# Nanobody replacements against a tail fiber assembly protein

The target is a tail fiber assembly protein from Enterobacterales.

Target sequence: KPHFVATFRAKADSEISWRQDAVDAGIATDEETSTLTQWKKYRVLLMRVDTSTAPDIEWPTPPAAQAR

Starting nanobody, numbered sequentially along the chain: QVQLQESGGGLVMTGGSLRLSCAVSGRTSSLLVVAWFRQAPGKEREFVSGMQLVVDFSYSADSVKDRFTISRDKTKNTVYLQMNSLKPEDTAVYYCAAIERVTSYRMGHPSDYDYWGQGTQVTVSS

Backbone model:
């Protein structure tokens, strides 16, 4: 179902949004900047996923899980 | 590495329920997916249900999606498969498997899985 991409994209948007704000405000840590780049790459790869190969869609791997 | 230990299998009547557990130990921070597969005699191993651990996304095969639920307890490093409304055709050895982080993955392909447990037998009698 097409909502699987939307679920993954929403996570990427969330992880990007606050990190981009930190960069724009000049207060991002090195970890935040590096992780931001990884999430941006992931979001681009999500938009390139070939869903015509269902049910065996090959998904890109998201950046490593962040402990809260 | 990573070790996977299944438990919770057994004999159950048609219509009954079982909960399988997969205890995950070792370098668990590198894992991307934990999933359940099953293999009946004379058949190939097939995907049952899986969970992508970064976004807590779960997916189940169509044949079981209304009856089986995958979940996890992060504090115990344990993944569960709740199996309800069991049928004789669910009889199989159930395996827990895990994918270590890679560039891309296919949840339903056994060849993509790096670690496998020993399996636990589920037998559903009529």
């Amino acid at each position: 179902k097409p909502h699987f991409v939307a679920t993954f994209r929403a996570k990427a948007d969330s992880e990007i949004s606050w990190r981009q704000d930190a960069v724009d405000a000049g207060i991002a840590t090195d970890e935040e900047t590096s992780t931001l780049t990884q999430w941006k790459k992931y979001r681009v790869l999500l938009m390139r996923v070939d869903t015509s190969t269902a049910p065996d869609i090959e998904w890109p791997t998201p950046p490593a899980a962040q402990a809260r | 590495q990573v070790q996977l230990q299944e438990s919770g299998g057994g004999l159950v009547m048609t219509g009954g329920s079982l909960r399988l557990s997969c205890a995950v130990s070792g370098r668990t921070s590198s894992l991307l997916v934990v999933a359940w597969f099953r293999q009946a005699p004379g058949k190939e191993r097939e995907f049952v249900s899986g969970m992508q651990l970064v976004v807590d996304f779960s997916y189940s095969a169509d044949s079981v999606k209304d009856r089986f639920t995958i979940s996890r307890d992060k504090t115990k490093n344990t993944v569960y498969l709740q199996m309800n409304s069991l049928k004789p055709e669910d009889t199989a050895v159930y395996y827990c498997a895990a994918i270590e982080r890679v560039t891309s993955y296919r949840m339903g392909h056994p060849s993509d899985y790096d670690y496998w447990g020993q399996g636990t037998q589920v037998t559903v009698s009529s």

Every structure and binding effect described here is a computational prediction, not a measurement.

## Trial 1: Gln52 to Phe and Gly108 to Ile

In the starting binder, the first incumbent, Gln52 in CDR2 rests against target Pro62, while Gly108 in CDR3 has no stable partner. Carrying Phe52 and Ile108, the nanobody is predicted to bind more strongly and becomes the incumbent.

Phe52 meets target Phe8 and Trp59, Ile108 lies against target Pro55 and Asp56, and binder Arg106 gains a salt bridge to that aspartate. Both replacements plausibly bury more nonpolar surface, but this trial cannot divide the credit.

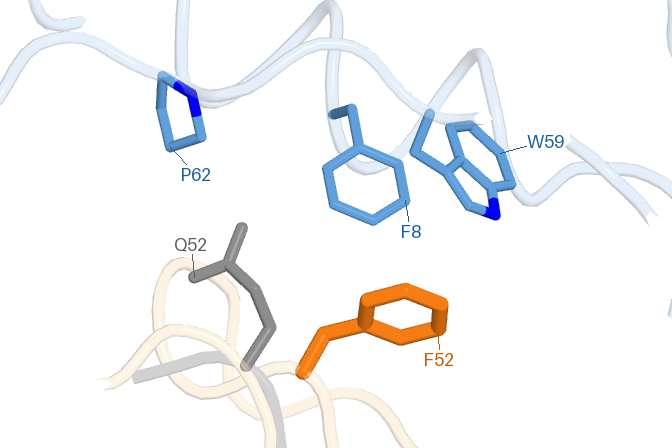
Gln52 to Phe, with the old side chain gray, the new one orange, and target Phe8, Trp59 and Pro62 blue. The close-ups each come from a single predicted structure, whose polar contacts are dashed; some don't hold up in repeat predictions, and the text doesn't count them.

## Trial 2: Leu32 to Trp

Binder Leu32, in CDR1, sits against target Thr61 and Pro62. The variant carrying Trp here underperforms the incumbent in predicted binding by a wide margin. No reliable bound arrangement emerges, so its contacts are unknown. The indole may be too large for the space that leucine fills.

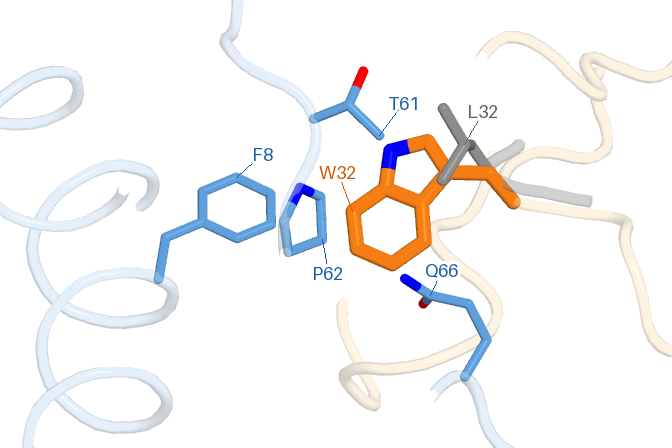
Leu32 to Trp, with target Phe8, Thr61, Pro62 and Gln66.

## Trial 3: Phe57 to Tyr

Binder Phe57, in CDR2, touches target Phe4. Flagging its replacement by Tyr: predicted to be looser than the incumbent. The new ring still touches target Phe4, so the contacts do not explain the loss. One possibility is that the added hydroxyl sheds water without finding a partner.

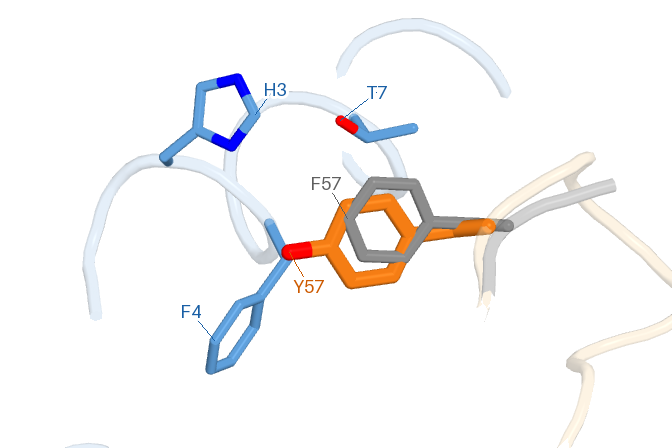
Phe57 to Tyr, beside target His3, Phe4 and Thr7.

## Trial 4: Tyr105 to Asn

Binder Tyr105, in CDR3, leans on target Trp59, and their backbones share a hydrogen bond. The Asn variant, assessed against the target, shows a large loss in predicted affinity. It cannot be placed with confidence. Asparagine offers the same backbone groups, which suggests that the missing ring is what matters.

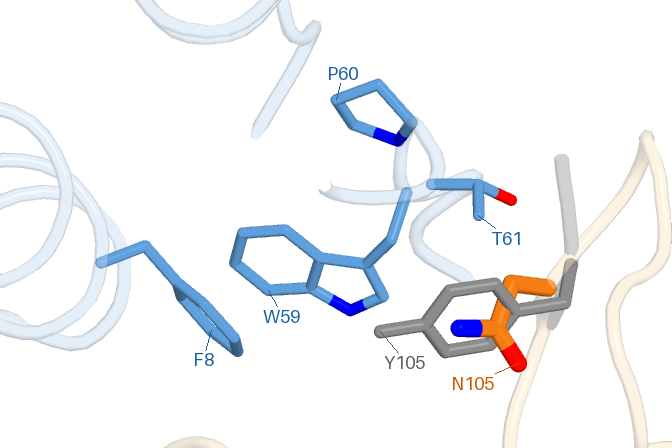
Tyr105 to Asn, overlaid on the earlier pose, with target Phe8, Trp59, Pro60 and Thr61.

## Trial 5: Arg106 to Glu

Binder Arg106, in CDR3, forms salt bridges with target Asp56 and Glu58 and lies along the latter. Calculations indicate that Glu here strongly disfavors complex formation. They yield no dependable pose. Charge reversal would put a carboxylate beside an acidic loop, likely turning attraction into repulsion.

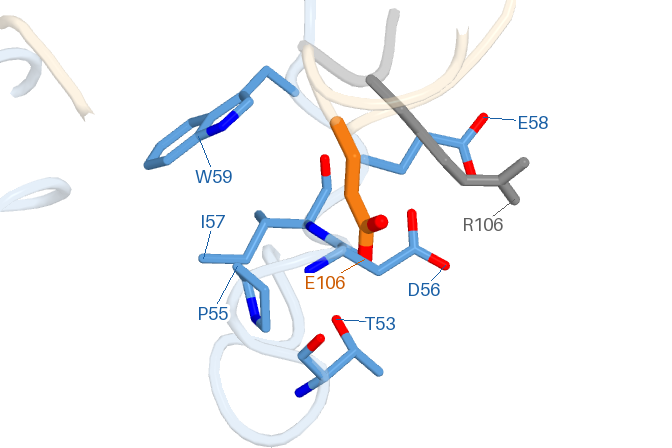
Arg106 to Glu, overlaid on the earlier pose, with target residues including Asp56 and Glu58.

## Trial 6: Ile108 to Gly

Binder Ile108, which covers target Pro55 and Asp56, returns to glycine while Phe52 stays. Carrying this reversion, the nanobody is expected to be a weaker binder than the incumbent.

Gly108 makes no lasting contact, and binder Arg106 loses its salt bridges to target Asp56 and Glu58. This isolates a contribution from Ile108, which may both supply packing and steady the CDR3 loop around the arginine.

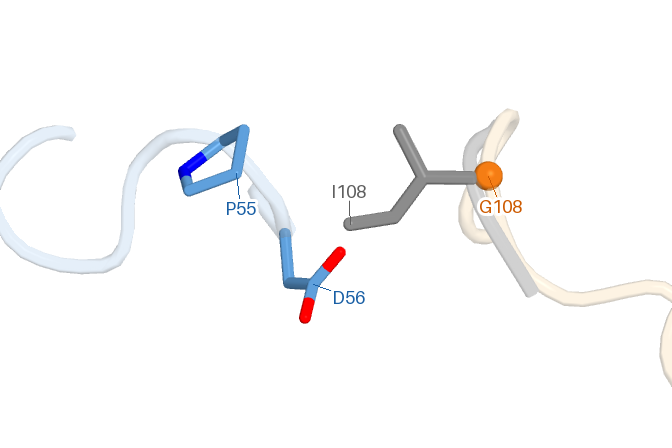
Ile108 to Gly, next to target Pro55 and Asp56.

## Trial 7: Tyr105 to Val

Valine replaces binder Tyr105, the packing and backbone partner of target Trp59. This variant underperforms the incumbent in modelled binding.

Val105 keeps the backbone hydrogen bond but loses the packing. Contacts also shift elsewhere: binder Phe57 reaches target Phe8, for example, while binder Leu32 leaves target Pro62. The backbone bond alone appears unable to make up for a side chain too short to reach the tryptophan.

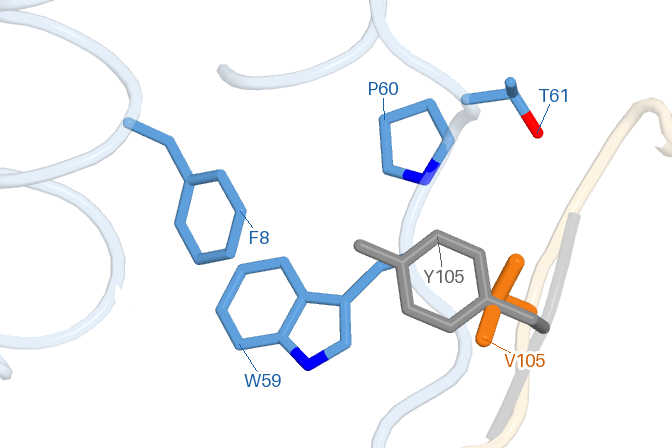
Tyr105 to Val, with target Phe8, Trp59, Pro60 and Thr61.

## Trial 8: Leu32 to Phe and Arg101 to Met

Binder Leu32 contacts target Thr61 and Pro62. Binder Arg101, in CDR3, touches target Thr61 and Ala64 and hydrogen bonds to the target backbone at Pro62 and Pro63. Flagging the Phe32 and Met101 pair: predicted to be far looser than the incumbent.

The bound geometry is uncertain. Phenylalanine may crowd its site, and methionine cannot donate arginine's side-chain hydrogen bonds. Either or both could be responsible.

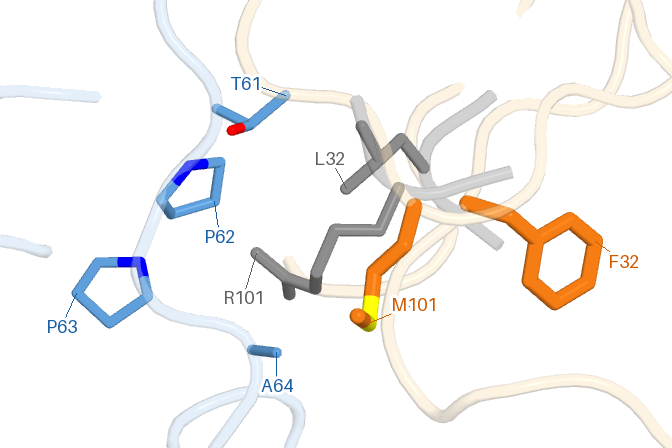
Leu32 to Phe and Arg101 to Met, with target Thr61, Pro62, Pro63 and Ala64.

## Trial 9: Ser104 to Arg and Tyr105 to Ser

In CDR3, binder Ser104 touches and hydrogen bonds to target Glu58, while binder Tyr105 engages target Trp59. The variant with Arg104 and Ser105 shows a steep loss in computed affinity. No trustworthy pose is found. Removing the tyrosine ring could suffice, given trials 4 and 7, so the effect of Arg104 remains unknown.

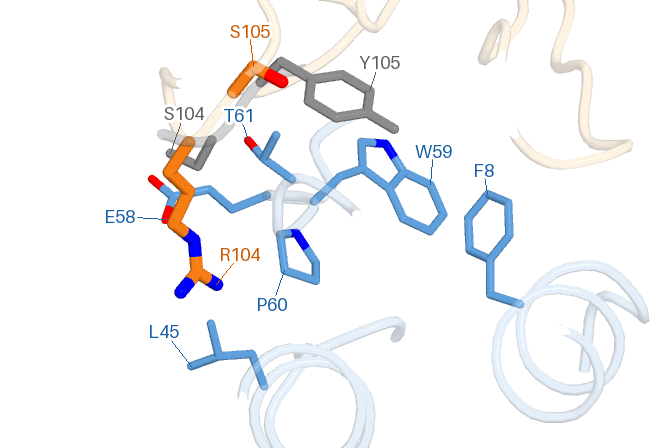
Ser104 to Arg and Tyr105 to Ser, with target residues including Glu58, Trp59 and Pro60.

## Trial 10: Arg106 to Gln

Neutral glutamine replaces binder Arg106, which bridges target Asp56 and Glu58. Calculations indicate that this heavily disfavors the complex, and they leave the binder's placement unresolved. Repulsion is therefore unlikely to be the whole explanation for trial 5. Losing arginine's charge or reach seems costly in itself.

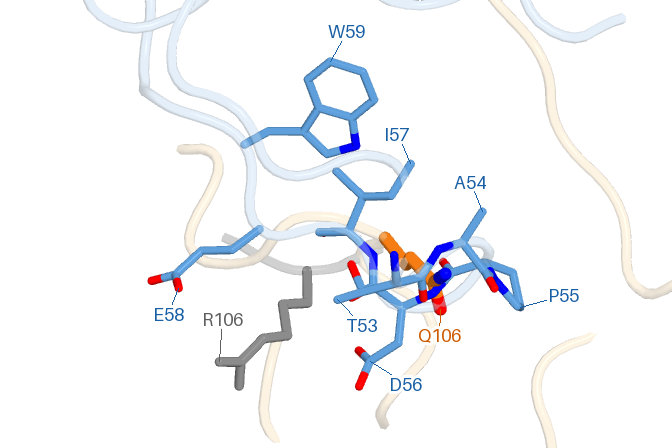
Arg106 to Gln, superimposed on the earlier pose, with the target stretch from Thr53 to Trp59.

## Trial 11: Glu100 to Arg

Binder Glu100 lies in CDR3 but has no persistent contact with the target. Carrying Arg here, the nanobody is predicted to bind about as well as the incumbent, which stays in place. Arg100 finds no steady partner either. This charge reversal is presumably tolerated because it lies outside the contact surface.

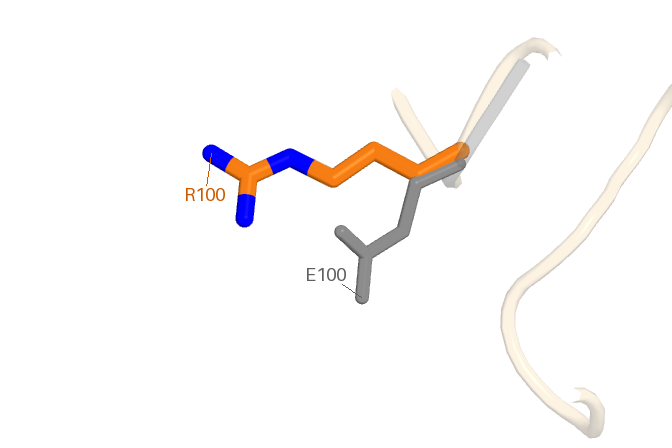
Glu100 to Arg, with no target residue near enough to draw.

## Trial 12: Leu32 to Gly

Glycine removes the side chain that binder Leu32 sets against target Thr61 and Pro62. This variant falls far short of the incumbent in predicted binding and has no well-defined pose. Lost packing and a more flexible CDR1 are both plausible causes. Together with the tryptophan result, this suggests a site suited to an intermediate size.

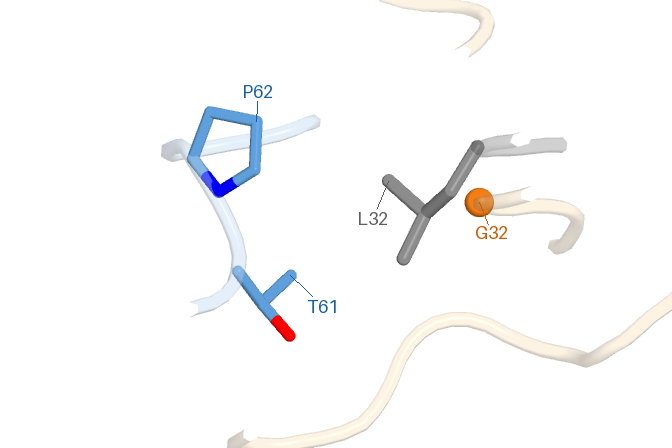
Leu32 to Gly, beside target Thr61 and Pro62.

## Trial 13: Arg106 to Thr

Threonine takes the place of binder Arg106 opposite target Asp56 and Glu58. Flagging this replacement: expected to be much looser than the incumbent. The model settles on no convincing complex. Short and uncharged, threonine probably can neither pair with the acids as arginine does nor lie along the glutamate.

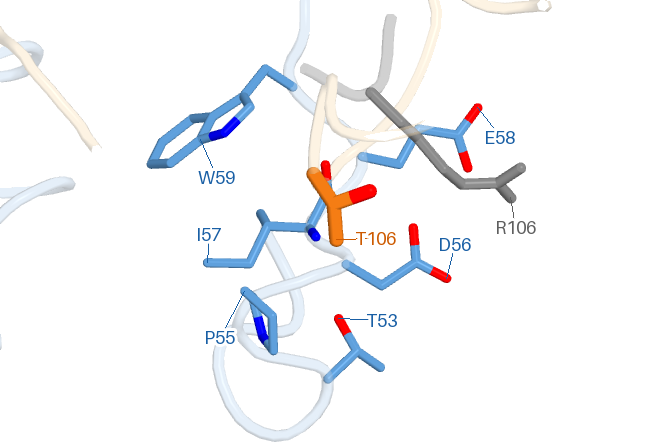
Arg106 to Thr, overlaid on the earlier pose, with target residues including Asp56, Ile57 and Glu58.

## Trial 14: Tyr105 to Lys

Binder Tyr105, resting on target Trp59, becomes lysine. Assessed against the target, the variant shows a large drop in predicted affinity. Its pose is too uncertain to assign contacts. Lysine can interact favorably with aromatic rings, but here a long, flexible cation is apparently no substitute for a broad, flat side chain.

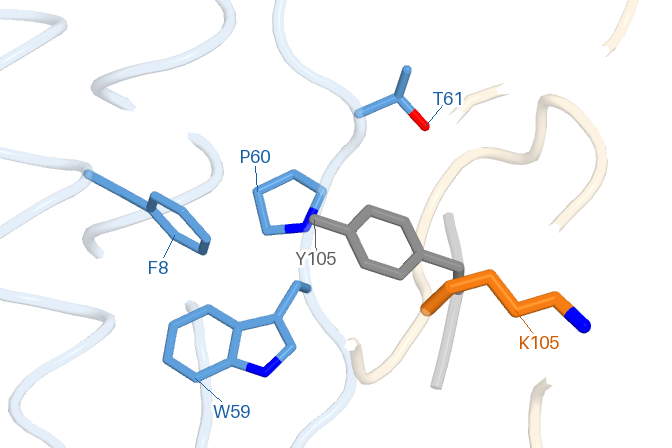
Tyr105 to Lys, with target Phe8, Trp59, Pro60 and Thr61.

## Trial 15: Val54 to Phe

Binder Val54, in CDR2, touches target Lys11 and Pro62. Calculations indicate that Phe here favors complex formation, and it joins Phe52 and Ile108 in a new incumbent.

Phe54 keeps target Pro62 and trades target Lys11 for Phe8. The larger ring likely fills more of the nonpolar space between the target's helix and loop. Binder Arg106 loses its salt bridge to target Asp56, so that particular link appears dispensable.

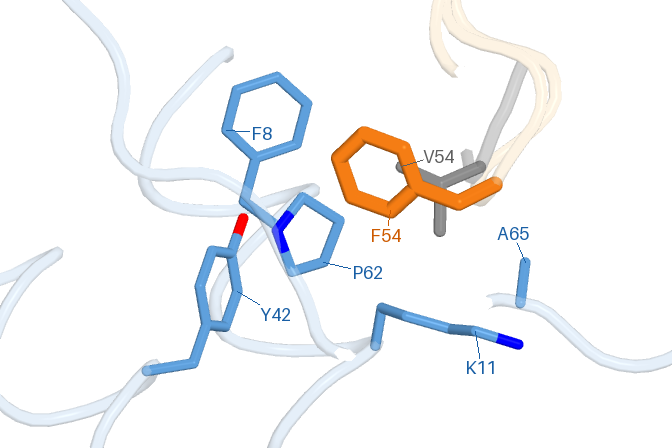
Val54 to Phe, among target Phe8, Lys11, Tyr42, Pro62 and Ala65.

## Trial 16: Arg106 to Gln

Binder Arg106 now lies along target Glu58 and forms a salt bridge with it. Carrying Gln106 in this background, the nanobody is predicted to be a weaker binder than the incumbent.

The pose shifts, leaving Gln106 only grazing target Lys1 and Phe4. Binder Val102 picks up target Phe4, Phe8 and Trp59, but binder Phe52 loses target Trp59, and binder Tyr59 loses target Phe4 and Pro55. Arginine may thus help set the orientation of the whole nanobody.

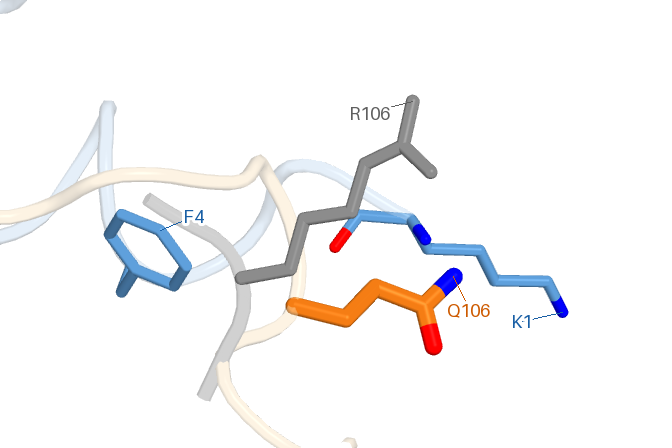
Arg106 to Gln, with the old binder overlaid on the new pose, near target Lys1 and Phe4.

## Trial 17: Ser104 to Leu

Binder Ser104 contacts target Glu58 through packing and a hydrogen bond. The variant carrying Leu here outperforms the incumbent in predicted binding and takes its place.

Leu104 gives up the hydrogen bond but stays against target Glu58, while binder Phe54 gains target Lys11 and Tyr42. Glutamate has a nonpolar stem that leucine may cover well, and an exposed hydrogen bond is often worth little against competing water. The gain could also come from the better seating of Phe54.

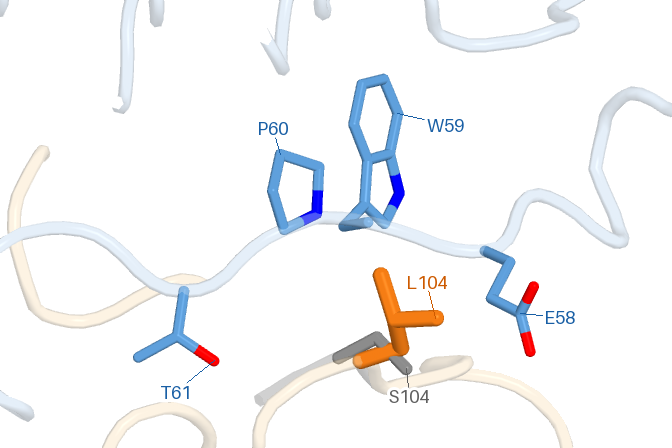
Ser104 to Leu, with target Glu58, Trp59, Pro60 and Thr61.

## Trial 18: Leu32 to Val and Tyr59 to Leu

Binder Leu32 rests on target Thr61 and Pro62, and binder Tyr59, in CDR2, on target Phe4 and Pro55. Flagging the Val32 and Leu59 pair: computed to be far looser than the incumbent.

Val32 only brushes the same partners, and Leu59 holds no steady contact. Binder Phe52 also loses target Phe4, and binder Phe54 loses target Lys11 and Tyr42. Both smaller side chains seem to lack reach, though their effects cannot be separated.

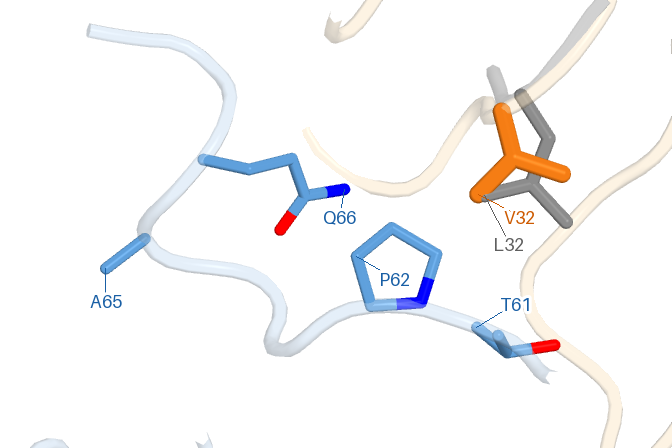
Leu32 to Val, with target Thr61, Pro62, Ala65 and Gln66.

## Gln52 to Phe, Val54 to Phe, Ser104 to Leu and Gly108 to Ile together

The best design is the incumbent from trial 17. It is predicted to bind far better than the starting nanobody, with moderate confidence in the modelled interface.

Final sequence: QVQLQESGGGLVMTGGSLRLSCAVSGRTSSLLVVAWFRQAPGKEREFVSGMFLFVDFSYSADSVKDRFTISRDKTKNTVYLQMNSLKPEDTAVYYCAAIERVTLYRMIHPSDYDYWGQGTQVTVSS

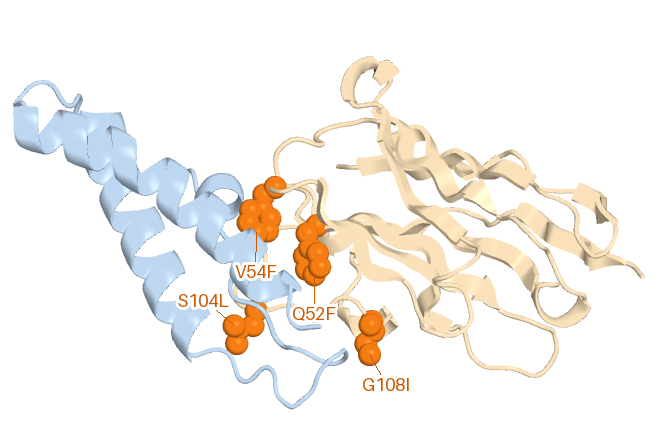
The whole final complex, with the target pale blue, the binder pale orange and the side chains that differ from the start as orange spheres.

The predictions favor an aromatic CDR2 face over target Phe4, Phe8 and their neighbors, supplied by binder Phe52, Phe54, Phe57 and Tyr59 along with Val55. Single replacements support Phe over Val at binder position 54, and Phe over Tyr at 57.

Along the target loop from Pro55 to Pro62, they favor a CDR3 that combines hydrogen bonds with side-chain cover. The backbones of binder Val102 and Thr103 bond to target Thr61, and binder His109 bonds to target Asp56. Binder Tyr105 gives target Trp59 both a backbone partner and a ring. Aliphatic Leu104 and Ile108 suit the binder even opposite acidic residues. Arginine is preferred at binder position 106, perhaps for reach as well as charge, since the final model retains only its packing against target Glu58.

The predictions argue against nonaromatic residues at binder position 105, shorter neutral or acidic ones at 106, and glycine at 108. At binder position 32 they favor keeping leucine against target Thr61 and Pro62, and avoiding anything much larger or smaller.